Engineer: The target is a cupin domain-containing protein from Pseudomonadota.

Target sequence: MSNLFDDLPRQADAELFTELLARDGLRIERIVSTGQSTPADQPYDQEHDEWVLLVKGAARLWIEGDGERDLRPGDHLLIPARRRHRVLWTPPDEPTVWLAIHLG

Starting nanobody: QVQLVESGGGLVQPGGSLRLSCAASGFIVYSYEMYWVRQAPGKGPEWLSHMGAFSNSIKYTDSVKGRFTISRDNAKNTLYLQMNSLKPDDTAVYYCVALNSGILPKYYWGQGTQVTVSS

Folding the sequences together gives this model.
């Protein structure tokens, strides 16, 4: 048995990724952010849907076609295949914990 | 720990062929976006080929279409680049690149393998 809040750093140099489950057509991971954001100038093309849940912390997210959104714990969304998006901000002084499900 | 280790580079004459391998550990190759990228001396990186996560979708840049073939062996957790009809302009360090795509994308790069095409 494990908990998404086990071993959370208060700060880290980069996002922390922990794979929780991987099967054909499915990957589930925990992501921990401590103030990192998505660079605006990198090309991004993903061919699968991703479902995300913000479990702890906060974030501001931009999704092409939808605009900017503020996320709080319990908020979830589907990021459709081939939809560009960026995490614009997460708090630098506390962990933000995401659960991500990649659907192939 | 995500790791990518390229192999199969070397010296080859123009018109020759090489097959590059990229052994992946710490993730399932099928579940990440996979790329081959090369960097020639004094030039910026050139993104050559892409294989989509959970997908058989494949893309190539124009300079290598018809000569290079990306493939994936999920049982060996390995990505390949078959390079045919090699030209001196193909001389570069070749990198395997994996993208953990999604809400917070993260790129992982291998150490690279040198390919030299020369008479």
């Amino acid at each position: 048995m494990s908990n998404l809040f086990d071993d959370l750093p208060r700060q880290a140099d980069a996002e922390l990724f922990t794979e929780l489950l991987a099967r054909d057509g499915l990957r589930i991971e925990r992501i921990v952010s401590t103030g990192q954001s998505t660079p605006a100038d990198q090309p991004y093309d993903q061919e699968h849907d991703e479902w995300v849940l913000l479990v702890k912390g906060a974030a501001r997210l931009w999704i092409e076609g939808d605009g900017e959104r503020d996320l709080r714990p319990g908020d979830h969304l589907l990021i459709p295949a081939r939809r560009r998006h960026r995490v614009l901000w997460t708090p630098p002084d506390e962990p933000t914990v995401w659960l991500a499900i990649h659907l192939g | 720990q995500v790791q990518l280790v390229e192999s199969g580079g070397g010296l080859v004459q123009p018109g020759g062929s090489l097959r590059l391998s990229c052994a992946a550990s710490g993730f399932i190759v099928y579940s990440y976006e996979m790329y081959w990228v090369r960097q020639a001396p004094g030039k910026g990186p050139e993104w050559l080929s892409h294989m989509g996560a959970f997908s058989n979708s494949i893309k190539y840049t124009d300079s290598v279409k018809g000569r290079f073939t990306i493939s994936r062996d999920n049982a060996k957790n390995t990505l390949y680049l078959q390079m045919n009809s090699l030209k001196p302009d193909d001389t570069a360090v070749y990198y395997c690149v994996a993208l953990n795509s999604g809400i917070l994308p993260k790129y992982y790069w291998g150490q690279g393998t040198q390919v030299t095409v020369s008479s």

Analyst: All structures and binding outcomes here are computed rather than measured.

Engineer: The first step is Y107D in the binder's CDR3, numbering sequentially along each chain. The starting design has no reliable placement on the target, so Y107 has no known partners. Is predicted affinity enhanced?

Analyst: No, it is comparable. The placement remains uncertain, so contacts explain nothing, and Y107 stays.

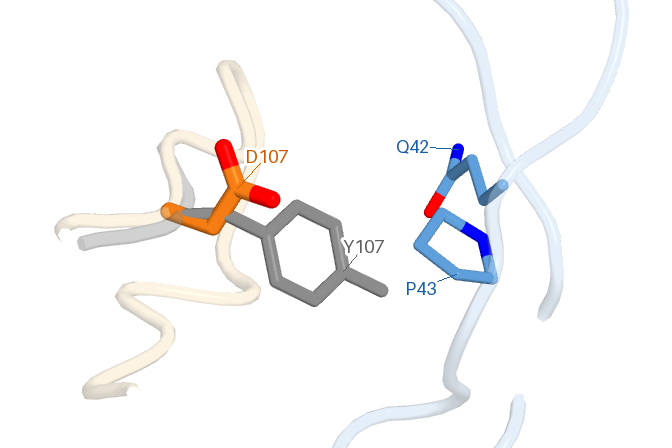
Y107D near target Q42 and P43, with the old side chain gray, the new one orange and target residues blue. These views use one predicted model apiece and draw its polar contacts as dashes; a bond that most other predictions lack is treated as absent in the text.

Engineer: Binder S31, in CDR1, also has no known partners. How does S31T affect the predicted favourability of binding?

Analyst: It goes up, and T31 is carried forward. A binding pose emerges, with T31 resting against target R27 and making a backbone hydrogen bond to it. The added methyl may help settle the loop there.

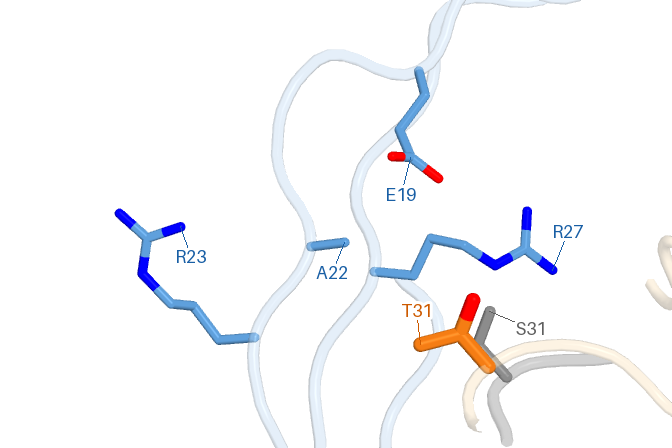
S31T with target E19, A22, R23 and R27.

Engineer: Binder Y32, next along CDR1, lies against target R27. Can Y32K out-bind the best design so far in the model?

Analyst: No, it falls short, and the pose becomes uncertain again. An aromatic ring probably suits the arginine better than another positive charge does. Y32 stays.

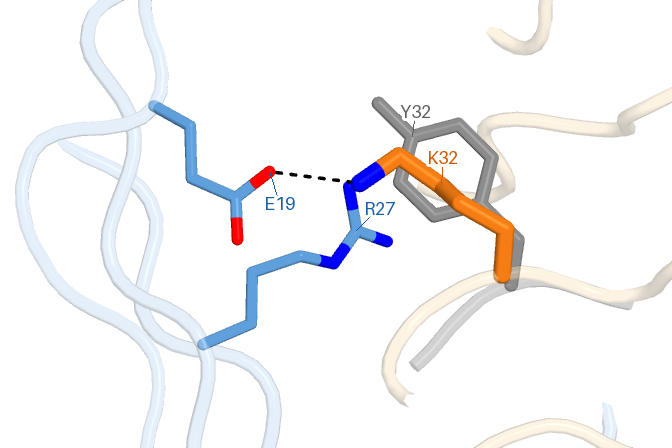
Y32K with target E19 and R27.

Engineer: In CDR3, binder L104 touches target E15, V87 and W98. How would L104F change predicted engagement?

Analyst: It strengthens engagement and is kept. F104 also reaches target F17, I31 and S33, so the larger ring seems to fill this mostly hydrophobic site better. The gain comes although binder Y30 loses target D24 and binder N100 loses target F17.

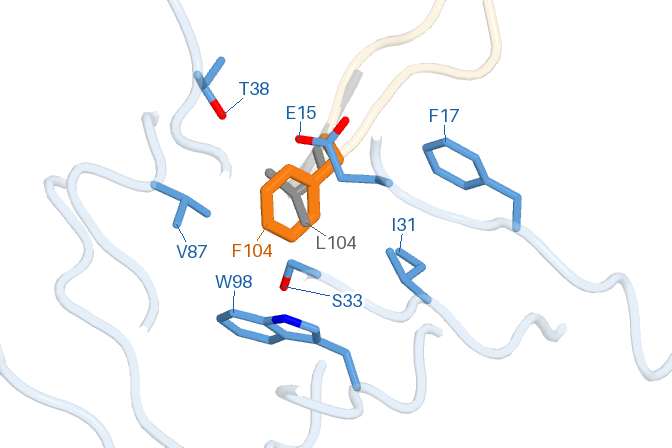
L104F with target E15, F17, I31, S33, V87 and W98.

Engineer: Binder I28, in CDR1, leans on target A22. Should I28T be expected to bind worse than the best design so far?

Analyst: No, it is predicted to bind better, so it joins the design. T28 keeps A22 and hydrogen-bonds to target E19 through both backbone and side chain. A hydroxyl likely suits that acidic neighbour. Binder Y30 also regains target D24, and binder F54 meets target R27.

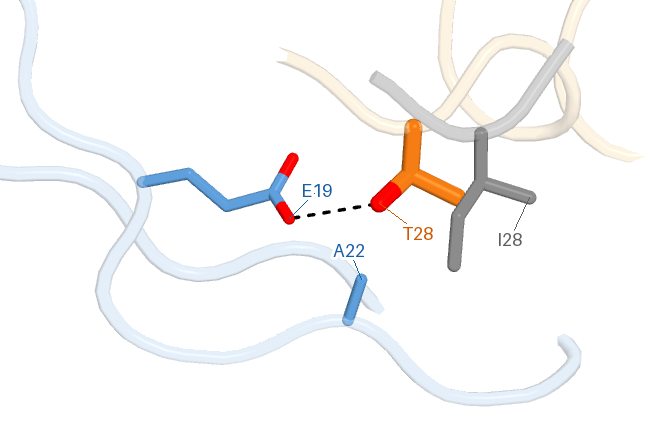
I28T with target E19 and A22.

Engineer: Back to binder Y32, whose ring lies against target R27. Does Y32D show enhanced affinity in the model?

Analyst: No, it is greatly diminished. D32 forms a salt bridge with R27, and binder S101 gains a backbone hydrogen bond there, but binder T31 loses a hydrogen bond to that arginine. Since either charge does worse at position 32, the ring itself probably matters. Y32 stays.

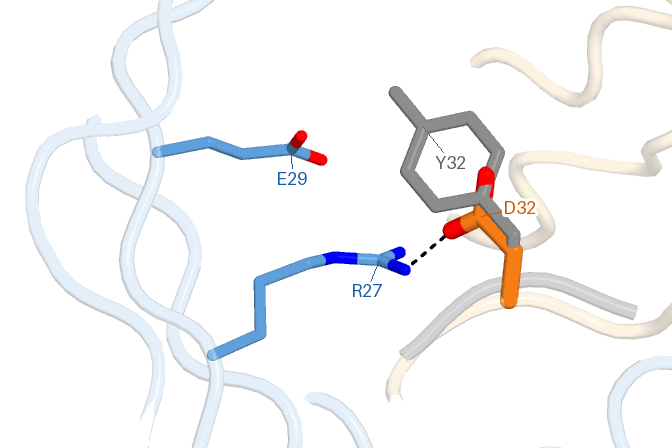
Y32D with target R27 and E29.

Engineer: Binder A53, in CDR2, has no lasting contact with the target. What does A53G do to the computed favourability of binding?

Analyst: It is essentially unaffected, so A53 stays. G53 only grazes target E47. Binder E33 moves against that similarly charged residue, and binder T31 loses its backbone bond to target R27, with no evident net cost.

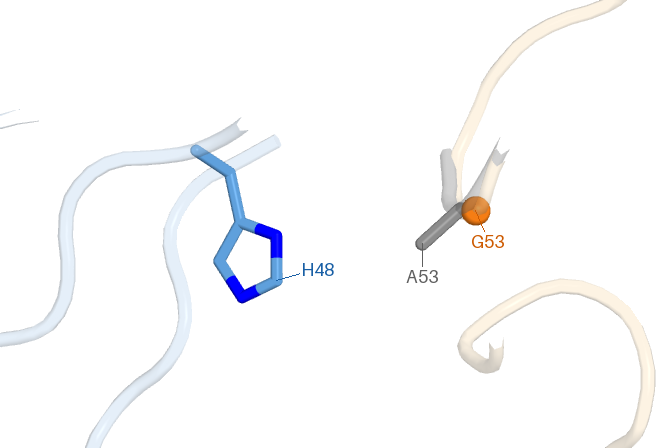
A53G with target H48.

Engineer: Binder I103, in CDR3, nestles among target E50, V52, L61, I79, V87 and W98, with a backbone hydrogen bond to E50. Can I103L out-bind the best design so far in the model?

Analyst: No, it ties, and I103 stays. L103 keeps the backbone bond but packs only against V87 and W98. A hydrophobic side chain of the same size apparently suffices.

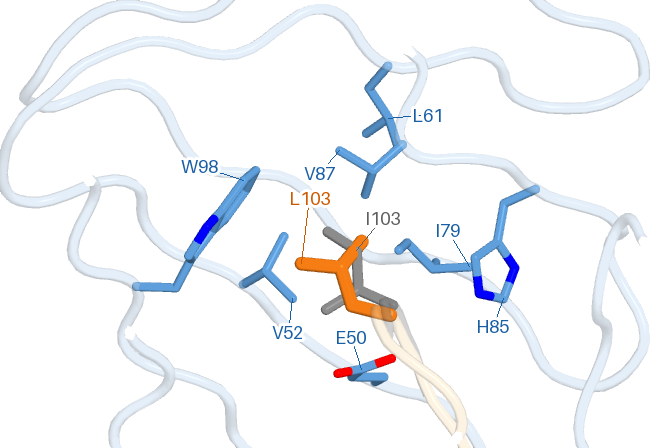
I103L with target E50, V52, L61, I79, V87 and W98.

Engineer: Its neighbour, binder G102, makes a backbone hydrogen bond to target H85. How would G102I change modelled engagement?

Analyst: It weakens engagement sharply, so G102 stays. I102 adds contacts with target Q46, E50 and I79, and binder E33 and S57 gain hydrogen bonds, but binder N100 loses its bond to target E29. The extra contacts don't explain the drop; perhaps the branched side chain distorts a loop that needs glycine.

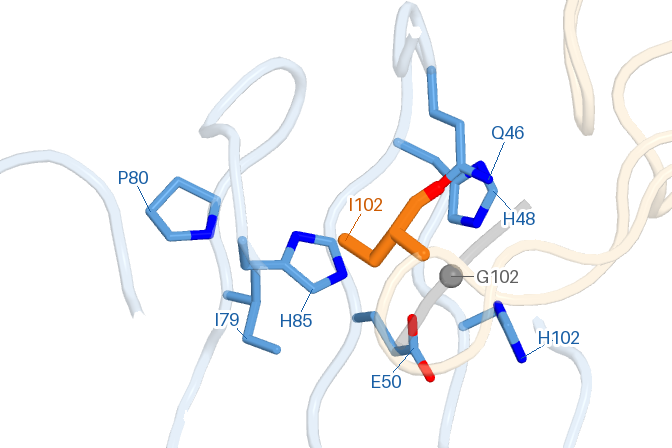
G102I with target Q46, E50, I79 and H85.

Engineer: Binder P105, also in CDR3, rests on target Y44. Is P105Q predicted to bind worse than the best design so far?

Analyst: No, it should bind better in the model, and it is carried forward. Q105 keeps Y44 and hydrogen-bonds to the backbone of target D45, which proline's side chain cannot do. That plausibly outweighs binder F104 losing target S33 and binder E33 approaching the like charge of target E47.

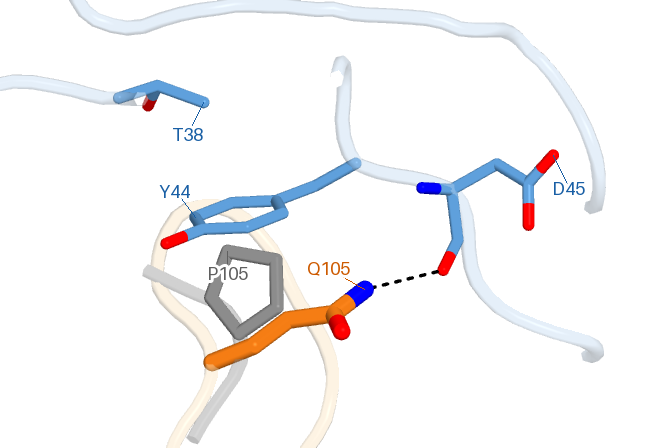
P105Q with target T38, Y44 and D45.

Engineer: Return to binder I103, in its largely hydrophobic pocket around target V52, I79 and W98. Does I103A enhance predicted affinity?

Analyst: No, it diminishes it greatly. A103 makes backbone hydrogen bonds to target T38 and E50, but the pocket packing disappears, and new contacts elsewhere in CDR3 don't compensate. Given that leucine is tolerated, hydrophobic bulk seems to be the requirement. I103 stays.

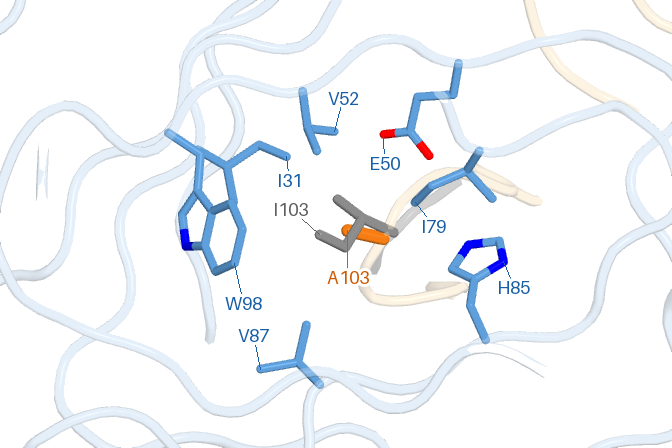
I103A with target E50, V52, I79, V87 and W98.

Engineer: Binder Y30, in CDR1, touches target D24 and hydrogen-bonds to it. How does Y30F affect the computed favourability of binding?

Analyst: It is about unchanged, and Y30 stays. F30 loses D24 and merely brushes target G25, which suggests that the hydrogen bond contributes little.

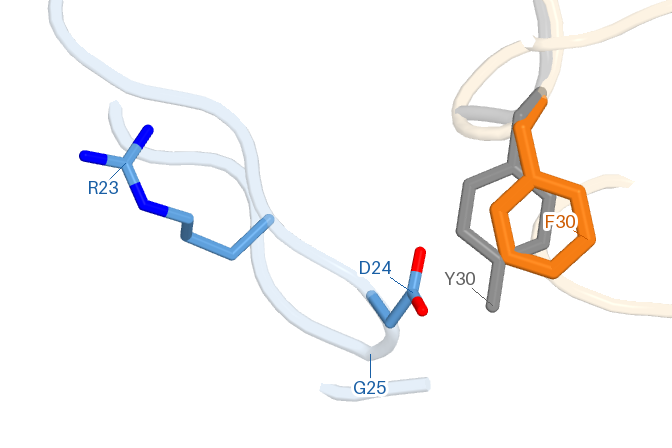
Y30F with target R23, D24 and G25.

Engineer: Binder F27, in CDR1, only skims target E19. Is F27L expected to out-bind the best design so far?

Analyst: No, it falls short, so F27 stays. L27 skims E19 too, and binder S101 gains a hydrogen bond to the backbone of target D45. The contacts don't explain the loss, though the ring may support CDR1's shape.

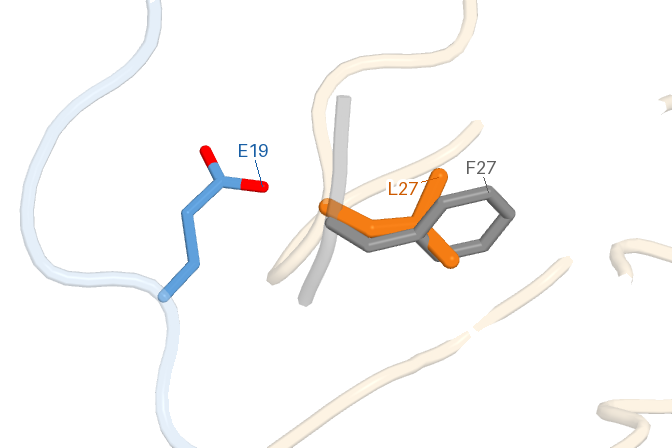
F27L with target E19.

Engineer: In CDR2, binder F54 sits among target G25, L26, H48, H102 and G104. How would F54Y change predicted engagement?

Analyst: It weakens engagement greatly. Y54 retains only G25 and G104, and binder T31 loses its backbone bond to target R27. The site may have no room for the hydroxyl, so the ring is displaced. F54 stays.

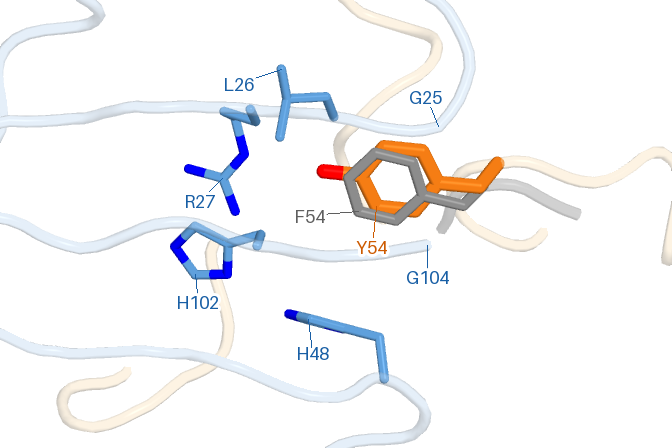
F54Y with target G25, L26, H48, H102 and G104.

Engineer: From that same seat by target L26, H48 and H102, should F54P be expected to bind worse than the best design so far?

Analyst: Yes, far worse in the prediction. P54 touches only target G104. Binder S55 gains a hydrogen bond to target E47, but binder Y30 and T31 lose bonds to target D24 and R27. Both replacements forfeit L26 and the histidines, suggesting a close fit for phenylalanine, which stays.

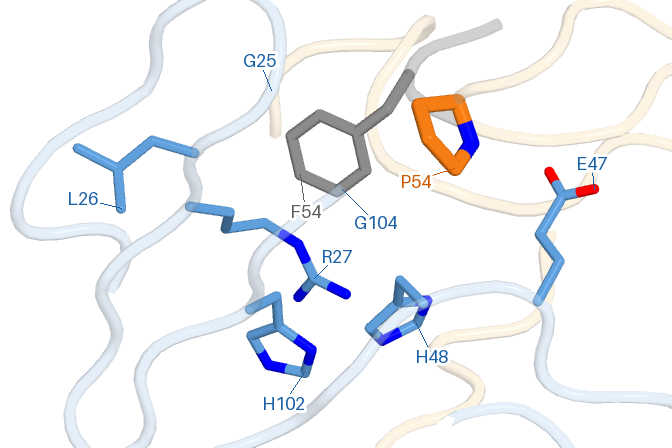
F54P with target G25, L26, H48, H102 and G104.

Engineer: Binder T31 now lies against target R27, hydrogen-bonding through backbone and side chain. Does T31D show enhanced affinity in the model?

Analyst: No, it is much diminished, and T31 stays. D31 still touches R27 but loses the hydrogen bonds, and binder T28 lets go of target E19 and A22. Threonine's hydroxyl and methyl together probably position CDR1 in a way that neither serine nor aspartate matches.

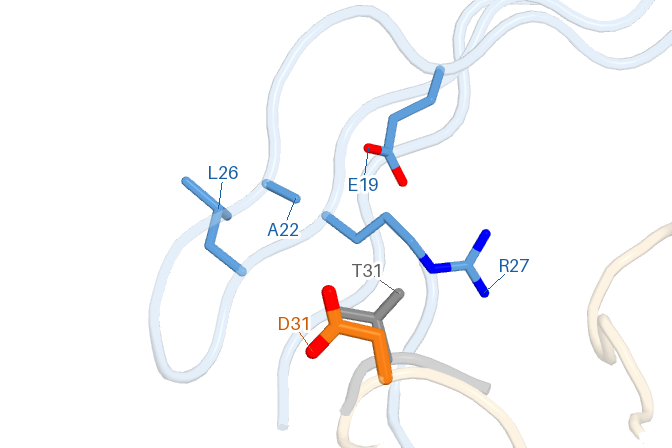
T31D with target E19, A22, L26 and R27.

Engineer: Which design is best overall?

Analyst: The one combining I28T, S31T, L104F and P105Q. It is predicted to bind far better than the start, with moderate confidence in its interface.

Final sequence: QVQLVESGGGLVQPGGSLRLSCAASGFTVYTYEMYWVRQAPGKGPEWLSHMGAFSNSIKYTDSVKGRFTISRDNAKNTLYLQMNSLKPDDTAVYYCVALNSGIFQKYYWGQGTQVTVSS

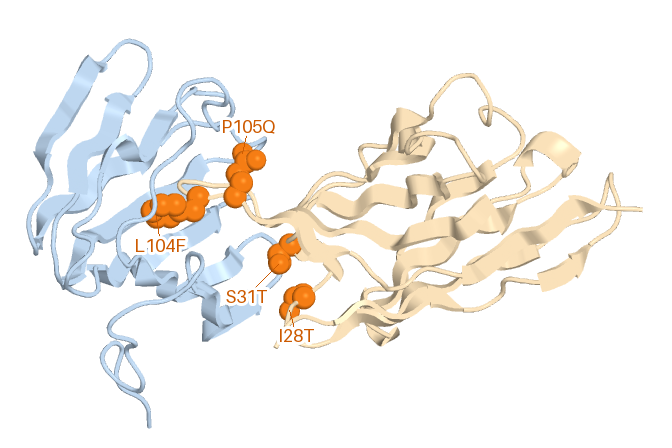
The final complex, with the target pale blue, the binder pale orange and side chains that differ from the start as orange spheres.

Engineer: What does this target want from a binder?

Analyst: In CDR3, the predictions favor glycine at 102, isoleucine or leucine at 103 and phenylalanine at 104, the latter two positions filling the hydrophobic site around target V87 and W98. Glutamine at 105 reaches the backbone of target D45. In CDR1, they favor threonines at 28 and 31, bonding to target E19 and R27, tyrosine at 32 against R27, and phenylalanine at 27. CDR2 does best with phenylalanine at 54, beside target L26, H48 and H102.

They argue against charge at binder 32, aspartate at 31, bulk at 102, a small side chain at 103, and tyrosine or proline at 54. A new salt bridge or extra contacts need not help when existing packing and hydrogen bonds are disturbed.